Mutating a minibinder against a thioredoxin family protein

The target was a thioredoxin family protein from Gammaproteobacteria.

Target sequence: PGDGGRRRQGDVDDAFAEAADSGKPVLLYWGAVWCPPCNQLKAGLFKDPAFIALTSKFVPVYLDGDEEGAQAWGERFGVRGYPTLIVLDPQRNEITRVAGGNDAAELTRALTVAAGRRSAVA

Starting binder sequence: GRRSALAEEFRRRAAEIRRERRLPSLEERRELDRLWEEMSEEEREALIEEAEESLRRAGEPDYPAKRRLMRKSPLYAAYAMDYDVFRAFAQ

Modelled complex:
């Protein structure tokens, strides 16, 4: 399935269906080619093998800000700028978000903490 | 002049979008997309050339992928038409 292009992970509803099957939280990431801090993340952190391994604990969805549907989802979640990452449990409860900037340590820490939380219920 | 009404309207709305200092509304986005789709290829290329000059003035590296991305992204073209303004608020 690695024949190059985007995965079908751009559909938010499909991601939550997959999350329900796997028990993994959903990671929504909004970005755009015109977003300088997004480009810095792509050139650095997103290529780091340790970070890639961390994201495998989530159902990841890339939401391309040049697509109207992704922006519509962003408005629904209160996304005001890019990059924005939001982690939700399979029942769509928000676990955490990181908005703005490109602080690799903050992103890594947020995902590490979120990976330890499989459900919003205590 | 030689510029179409569609390209001039695109420029006007792009300037408005840049002044918002946040993501454009879905309505603003849809209007940019409509204008981009309706104008001729020659008009789109003229706008892209304008945006590339703005990127060069701002010191951005020049590479061919930027033109290809702008052709597919009216919003990228709109922000790039005055890149110093866009970069300042996107920080």
């Amino acid at each position: 399935p690695g024949d190059g292009g985007r995965r079908r992970q751009g559909d938010v509803d499909d991601a939550f269906a997959e999350a329900a099957d796997s028990g993994k939280p959903v990671l929504l990431y909004w970005g755009a080619v015109w977003c300088p801090p997004c480009n810095q993340l792509k050139a650095g952190l997103f290529k780091d093998p340790a970070f890639i391994a961390l994201t495998s604990k989530f159902v990841p969805v890339y939401l391309d800000g040049d697509e109207e549907g992704a922006q519509a989802w962003g408005e629904r979640f209160g996304v005001r700028g890019y990059p924005t990452l939001i982690v939700l449990d399979p029942q769509r409860n928000e676990i955490t978000r990181v908005a703005g900037g490109n602080d690799a340590a903050e992103l890594t820490r947020a995902l590490t903490v979120a990976a330890g939380r499989r459900s919003a219920v205590a | 002049g030689r510029r179409s009404a569609l390209a001039e309207e695109f420029r006007r709305r792009a300037a408005e979008i840049r002044r918002e200092r946040r993501l454009p509304s879905l309505e603003e986005r849809r209007e940019l997309d409509r204008l981009w789709e309706e104008m001729s290829e020659e008009e789109r290329e003229a706008l892209i050339e304008e945006a590339e000059e703005s990127l060069r003035r701002a010191g951005e590296p020049d590479y061919p992928a930027k033109r290809r991305l702008m052709r597919k992204s009216p919003l990228y073209a709109a922000y790039a038409m005055d890149y110093d303004v866009f970069r300042a608020f996107a920080q």

Every structure and outcome below is a computed prediction, with no experiment behind it.

The first trial made L26F+L75M in the starting binder, which served as the initial template. Binder L26 lay against target Q71, A72 and E75, and binder L75 against target W34. Predicted binding after these mutations was worse than the template's. The variant could not be placed reliably on the target, so there were no new contacts to read and no way to tell which mutation mattered.

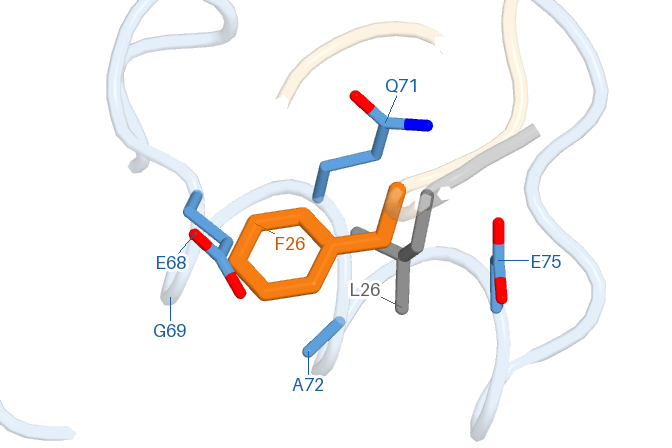
L26F on the template's pose near target Q71, A72 and E75, with old side chains gray, new ones orange and target residues blue. Throughout, dashed lines are the polar contacts of just the one model drawn; the text counts only contacts that most of the models share.

The second trial made R29K+Y76F+F89V. Binder R29 hydrogen-bonded to target Q71 and the backbone of G65 and D66, Y76 rested on target W34, and F89 had no lasting contact. The predicted effect was much stronger binding, and this variant became the template. K29 kept the bond to D66, F76 stayed on W34, and V89 formed a backbone-to-backbone hydrogen bond with target Y82. The smaller valine may have let the binder's last helix approach closely enough to pair backbones, though no mutation was tested alone.

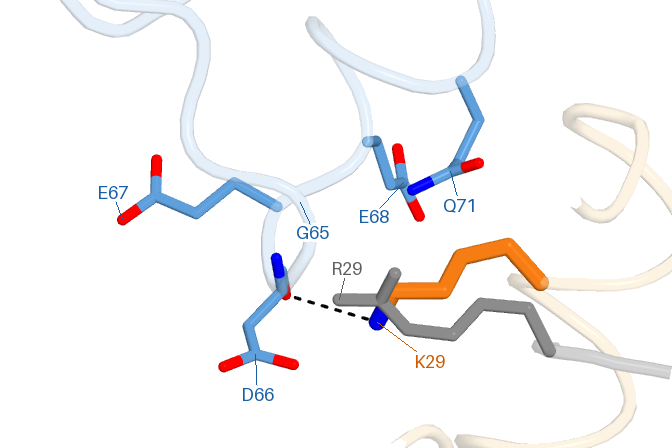
R29K beside target G65, D66, E67, E68 and Q71.

The third trial made S73R+F76Y. Binder S73 hydrogen-bonded to target W34 and D66, and F76 leaned on W34. So edited, the binder was expected to bind far less strongly. No dependable binding arrangement emerged. Since the starting design had accommodated tyrosine at 76, suspicion fell on arginine, perhaps too long for a spot where little serine made close hydrogen bonds.

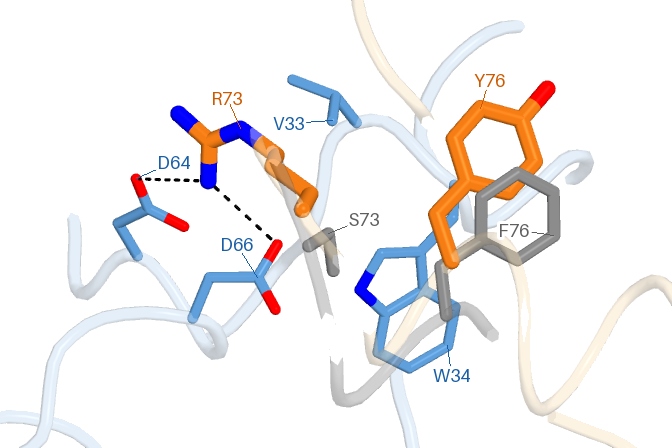
S73R+F76Y near target V33, W34, D64 and D66.

The fourth trial made L26M+L75K+Q91M. In the template, L26 touched target E68 and A72, L75 touched W34, and the backbone of Q91 bonded to those of target Y82 and G101. The model said these mutations weakened the interface. M26 also reached target Q71 and E75, and K75 added hydrogen bonds to G65, Q71 and Y82. But M91 traded its backbone bonds for contact with target P36, and binder K29 let go of D66. Those losses may have outweighed the gains.

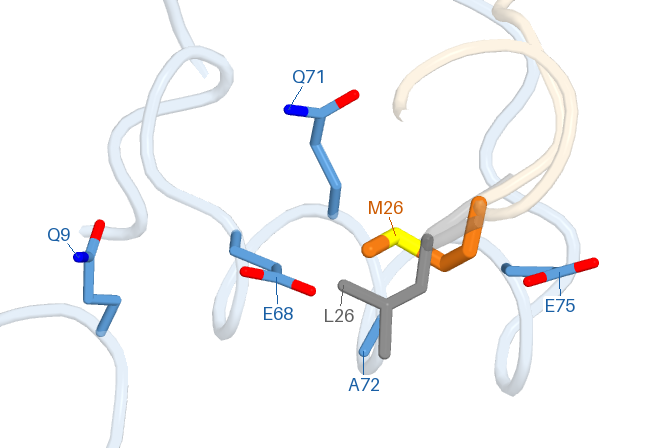
L26M beside target E68, Q71, A72 and E75.

The fifth trial made R68E+D82N+A88S, at binder positions that had no persistent contact with the target. Predicted binding moved sharply downward. The variant's position on the target was uncertain, and the contacts did not explain why. Residues outside an interface can still support the fold that presents it, which is one possible reason.

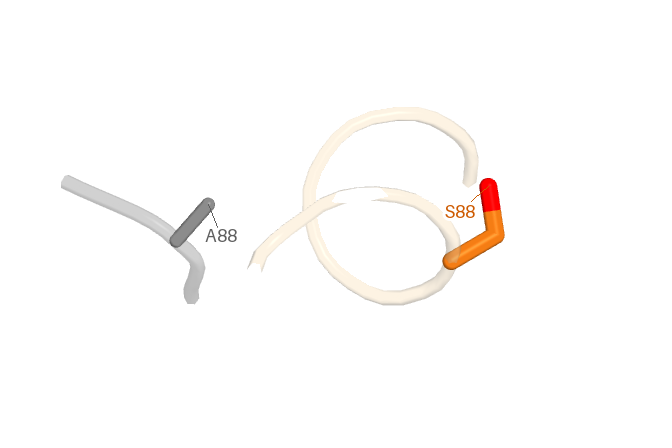
A88S on the template's pose, with no target residue near enough to draw.

The sixth trial made E20R+L75Y+F76P. Binder E20 made no regular contact, while L75 and F76 both sat against target W34. In this variant, the binder's modelled hold was much weaker. No trustworthy complex was found. Proline lacks the backbone NH that helices use for hydrogen bonding, and here it also replaced an aromatic ring, so it may have disturbed the surface meeting W34.

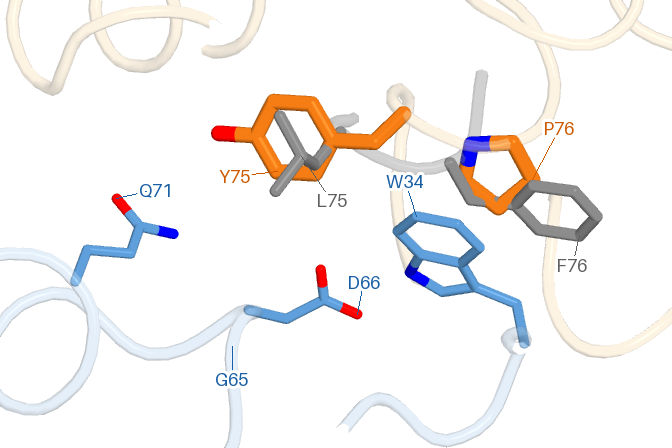
L75Y+F76P near target W34, G65, D66 and Q71.

The seventh trial made L26I+R30Q+S73M. Binder L26 touched target E68 and A72, R30 formed a salt bridge with E68, and S73 hydrogen-bonded to W34 and D66. Computed binding was far worse than the template's. The model settled on no clear placement. Glutamine removed the charge that complemented E68 and methionine removed the serine hydroxyl, either of which could have been costly.

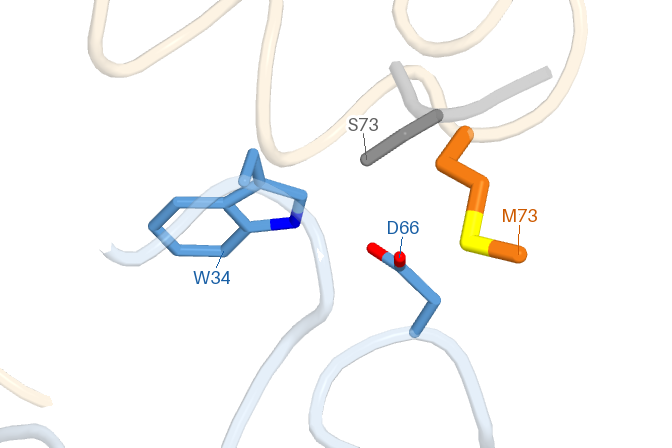
S73M on the template's pose near target W34 and D66.

The eighth trial made L69P+F76Y+F86Y. Binder L69 touched target V33, F76 touched W34, and F86 lay across W34 and P36. The predicted effect was stronger binding, and the variant took over as template. All three positions kept their contacts, and Y86 added a hydrogen bond to the backbone of W34. Binder M70 now met V33 and W34, and V89 met W34 too. The added hydroxyl and fuller enclosure of the tryptophan plausibly helped, although the credit could not be divided. The return of Y76 also pointed back to S73R as the trouble in the third trial.

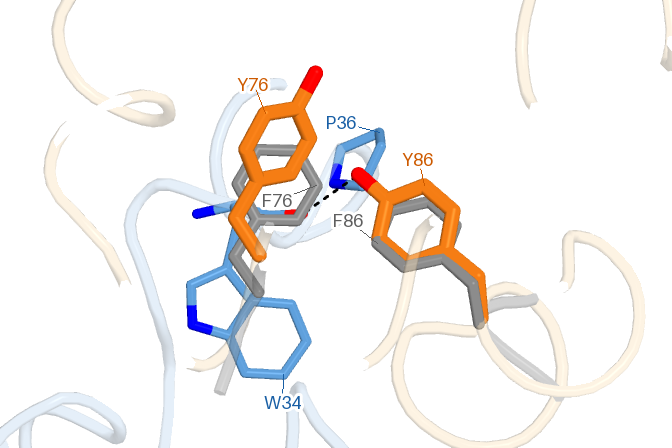
F86Y+F76Y beside target W34 and P36.

The ninth trial made L26E+S73K+Q91E. Binder L26 now lay against target E68 and Q71 with a backbone bond to E75, S73 bonded to D66, and Q91 paired backbones with Y82 and G101. With these mutations, the binder was predicted to bind much less strongly. Its docking became unreliable. Glutamate at 26 would have faced acidic E68 and E75, and lysine, despite a charge suited to D66, was another long replacement for the compact serine.

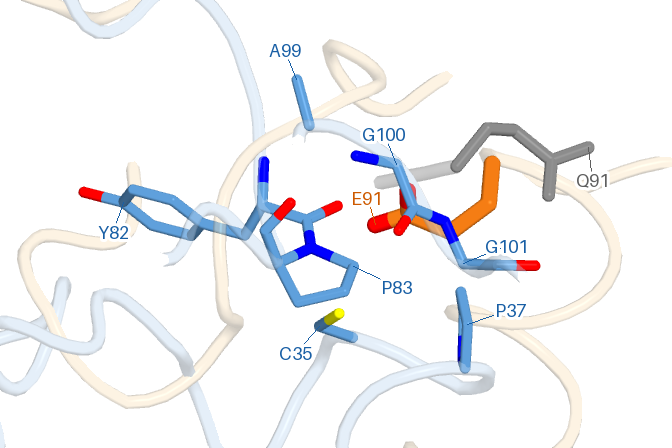
Q91E on the template's pose near target Y82, P83, G100 and G101.

The tenth trial made S25D+R30H. Binder S25 only grazed target Q71 and E75, while R30 held its salt bridge with E68. According to the model, the pair weakened the interface. D25 brought a negative charge close to E75, and H30 kept a hydrogen bond to E68 but not the salt bridge. Both changes probably made the binder a poorer electrostatic match for this acidic stretch.

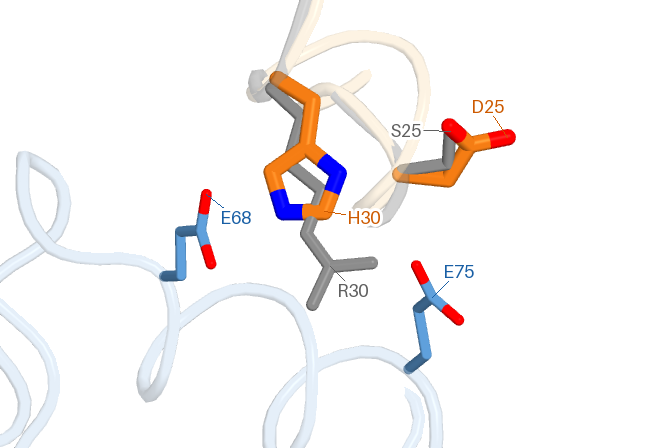
S25D+R30H beside target E68 and E75.

The eleventh trial made L26Y+R30E+L75E. Binder L26 and R30 lay along the target helix carrying E68, Q71 and E75, and L75 rested on W34. The predicted direction for binding was steeply downward. No credible pose remained to inspect. E30 presumably turned attraction to E68 into repulsion, while E75 on the binder put a charge where leucine had offered the tryptophan a nonpolar surface.

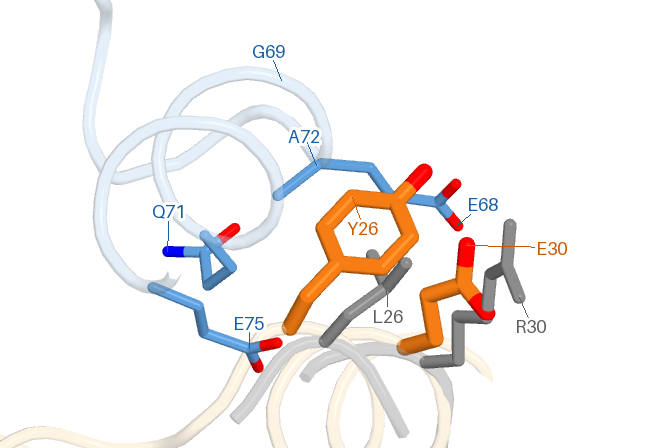
L26Y+R30E on the template's pose near target E68, Q71, A72 and E75.

The twelfth trial made Y86K+A90M. Binder Y86 covered target W34 and P36 and bonded to the W34 backbone, and A90 nestled against W34 and C35. The variant's computed hold on the target was far weaker. K86 hardly reached W34 or P36, and binder V89 came away from W34, although M90 kept alanine's contacts and added target Y82. Losing the flat ring and its hydrogen bond seemed the likeliest cause, but methionine's bulk may have contributed.

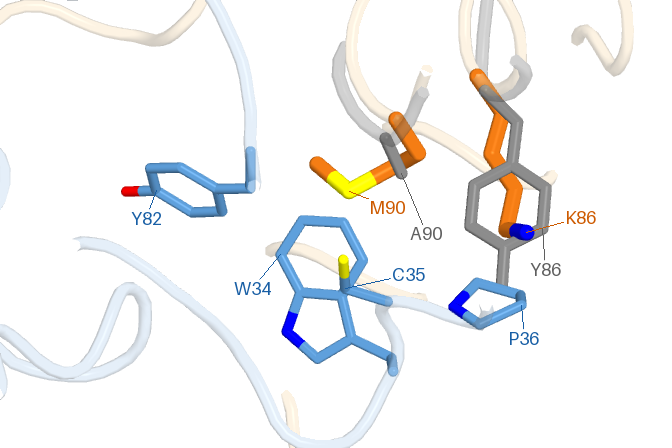
A90M+Y86K beside target W34, C35, P36 and Y82.

The thirteenth trial made M70H+L75Y+V89L. Binder M70, L75 and V89 all touched target W34, with M70 also on V33 and V89 bonded to the Y82 backbone. Binding was predicted to be much worse than the template's. The model could not position this variant with any certainty. Reshaping several side chains around one tryptophan probably spoiled their fit.

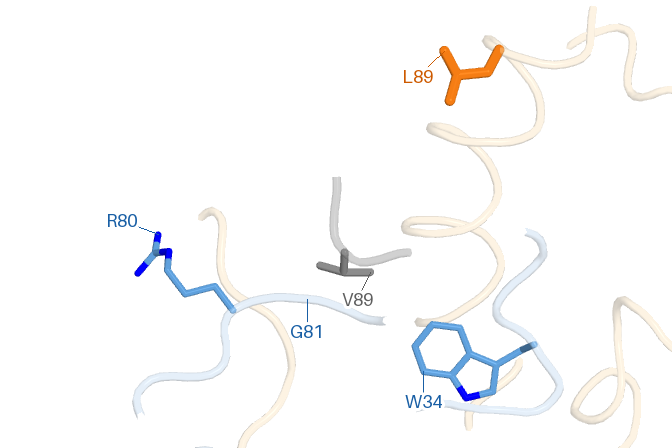
V89L on the template's pose near target W34, R80 and G81.

The fourteenth trial made R30E+P69S. Binder R30 was paired with target E68, and P69 sat on V33. The expected effect was weaker binding. E30 stayed next to E68, setting like charges together, and S69 only brushed V33. Repulsion and the loss of a nonpolar contact were both plausible costs. Because this variant still docked, R30E alone probably did not account for the collapse in the eleventh trial.

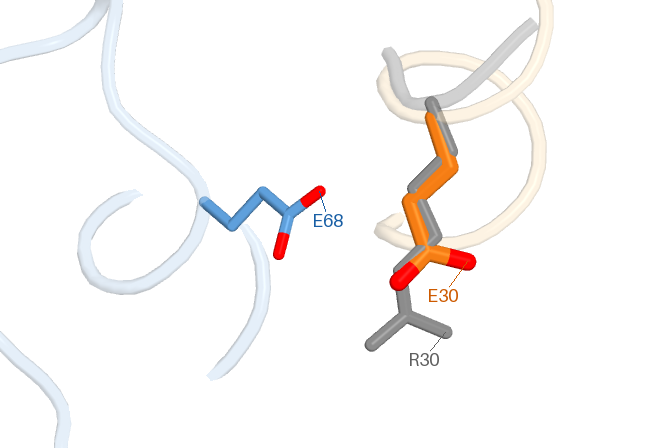
R30E beside target E68.

The fifteenth trial made L23P+M70V+V89L. Binder L23 lay along the target loop from V79 to Y82, M70 covered V33 and W34, and V89 touched W34 while bonding to Y82. This binder was predicted to bind far less strongly. It had no well-defined placement. Proline and valine may have been too short to replace L23 and M70, and leucine may have crowded the backbone pairing at 89.

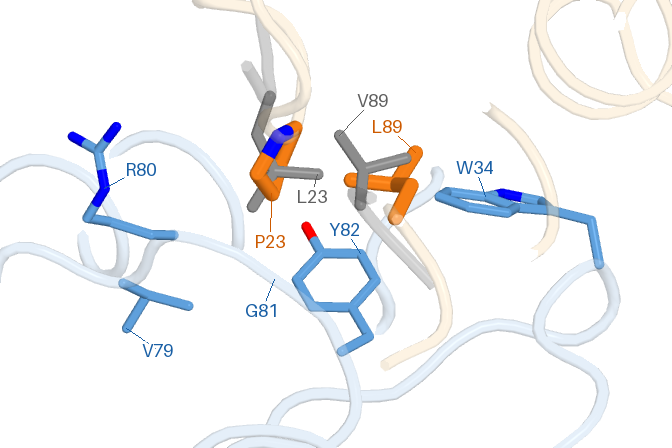
L23P+V89L near target W34, V79, R80, G81 and Y82.

The sixteenth trial made L23E+K29L+M70A. Binder L23 rested on the target's V79 to Y82 loop, K29 touched D66 and Q71 and bonded to the D66 backbone, and M70 lay over V33 and W34. The model indicated a greatly weakened interface. It gave no convincing complex. Each mutation removed something potentially useful: a nonpolar contact at 23, a hydrogen-bond donor at 29 and most of the side chain at 70.

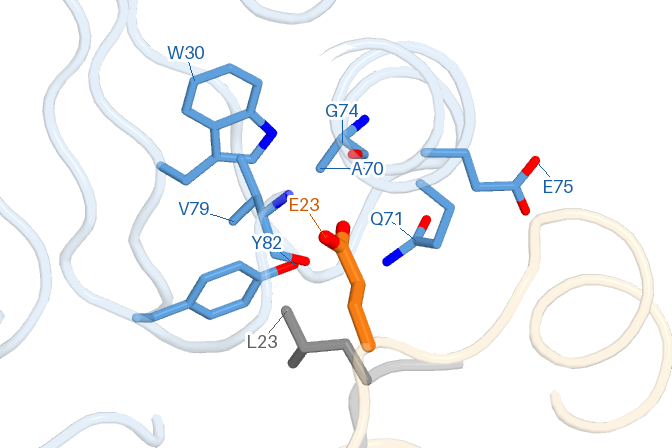
L23E on the template's pose near target Q71, E75, V79 and Y82.

The seventeenth trial made S54A+A78L, in binder helices at positions with no consistent target contact. Predicted binding moved upward, and the variant became the template. Neither new residue engaged the target, but binder D33 no longer sat close to the like-charged target E68. The contacts offered little further explanation. Alanine favors helices and leucine can fill space between them, so a steadier fold was one possibility.

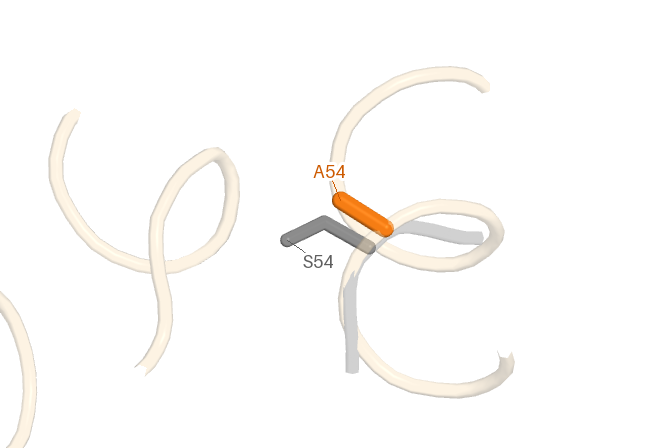
S54A, with no target residue near enough to draw.

The eighteenth trial made K29H+V89F+A90L. Binder K29 bonded to the backbone of target D66, V89 touched W34 and bonded to Y82, and A90 touched W34 and C35. In this variant, the predicted hold was much weaker. The pose could not be trusted. Larger residues at 89 and 90 may have pushed the binder's tail off the target backbone, consistent with F89 making no lasting contact at the start, and histidine may have lacked lysine's reach.

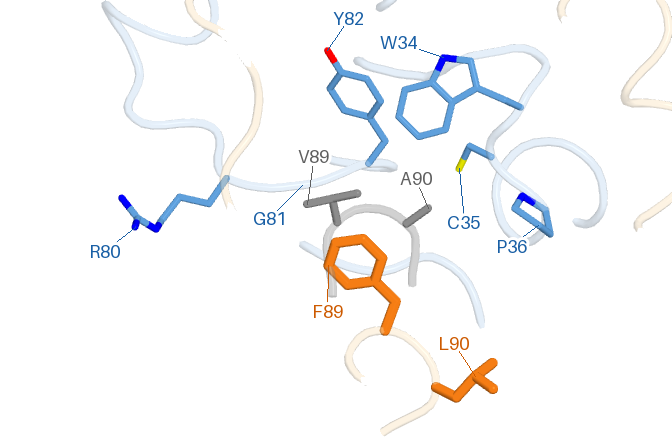
A90L+V89F on the template's pose near target W34, C35, P36 and Y82.

The best design overall came from the seventeenth trial. It carried R29K+S54A+L69P+A78L+F86Y+F89V, with position 76 back at its original tyrosine. It was predicted to bind far better than the starting design, through a confidently modelled interface.

Final binder sequence: GRRSALAEEFRRRAAEIRRERRLPSLEEKRELDRLWEEMSEEEREALIEEAEEALRRAGEPDYPAKRRPMRKSPLYALYAMDYDVYRAVAQ

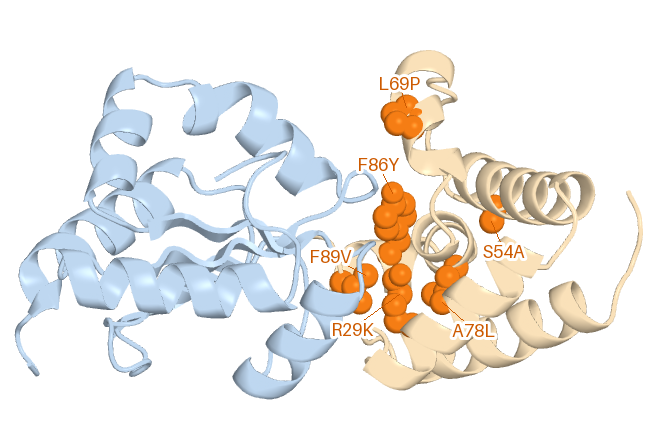
The final complex, with the target pale blue, the binder pale orange and side chains that differ from the start as orange spheres.

The predictions favored, above all, a close nonpolar and aromatic enclosure of target W34 and its neighbors V33, C35 and P36. The binder supplied it with P69, M70, L75, Y76, Y79 and Y86. Position 76 accepted either phenylalanine or tyrosine, while 86 did best with a ring whose hydroxyl could bond to the target backbone. Small V89 and A90 accompanied a tail that paired backbones with target Y82 and G101, and binder L23 covered the V79 to Y82 loop.

Along the target's acidic stretch from D66 to E75, the predictions favored lysine at binder position 29, arginine at 30 to pair with E68, leucine at 26 and a compact serine at 73 to bond with D66. They disfavored acidic residues at 25, 26 and 30, long side chains at 73, larger ones at 89 and 90, proline at 76 and the loss of the ring at 86. Because mutations always came in groups, these preferences remained inferences, and even positions away from the target appeared able to shift predicted binding either way.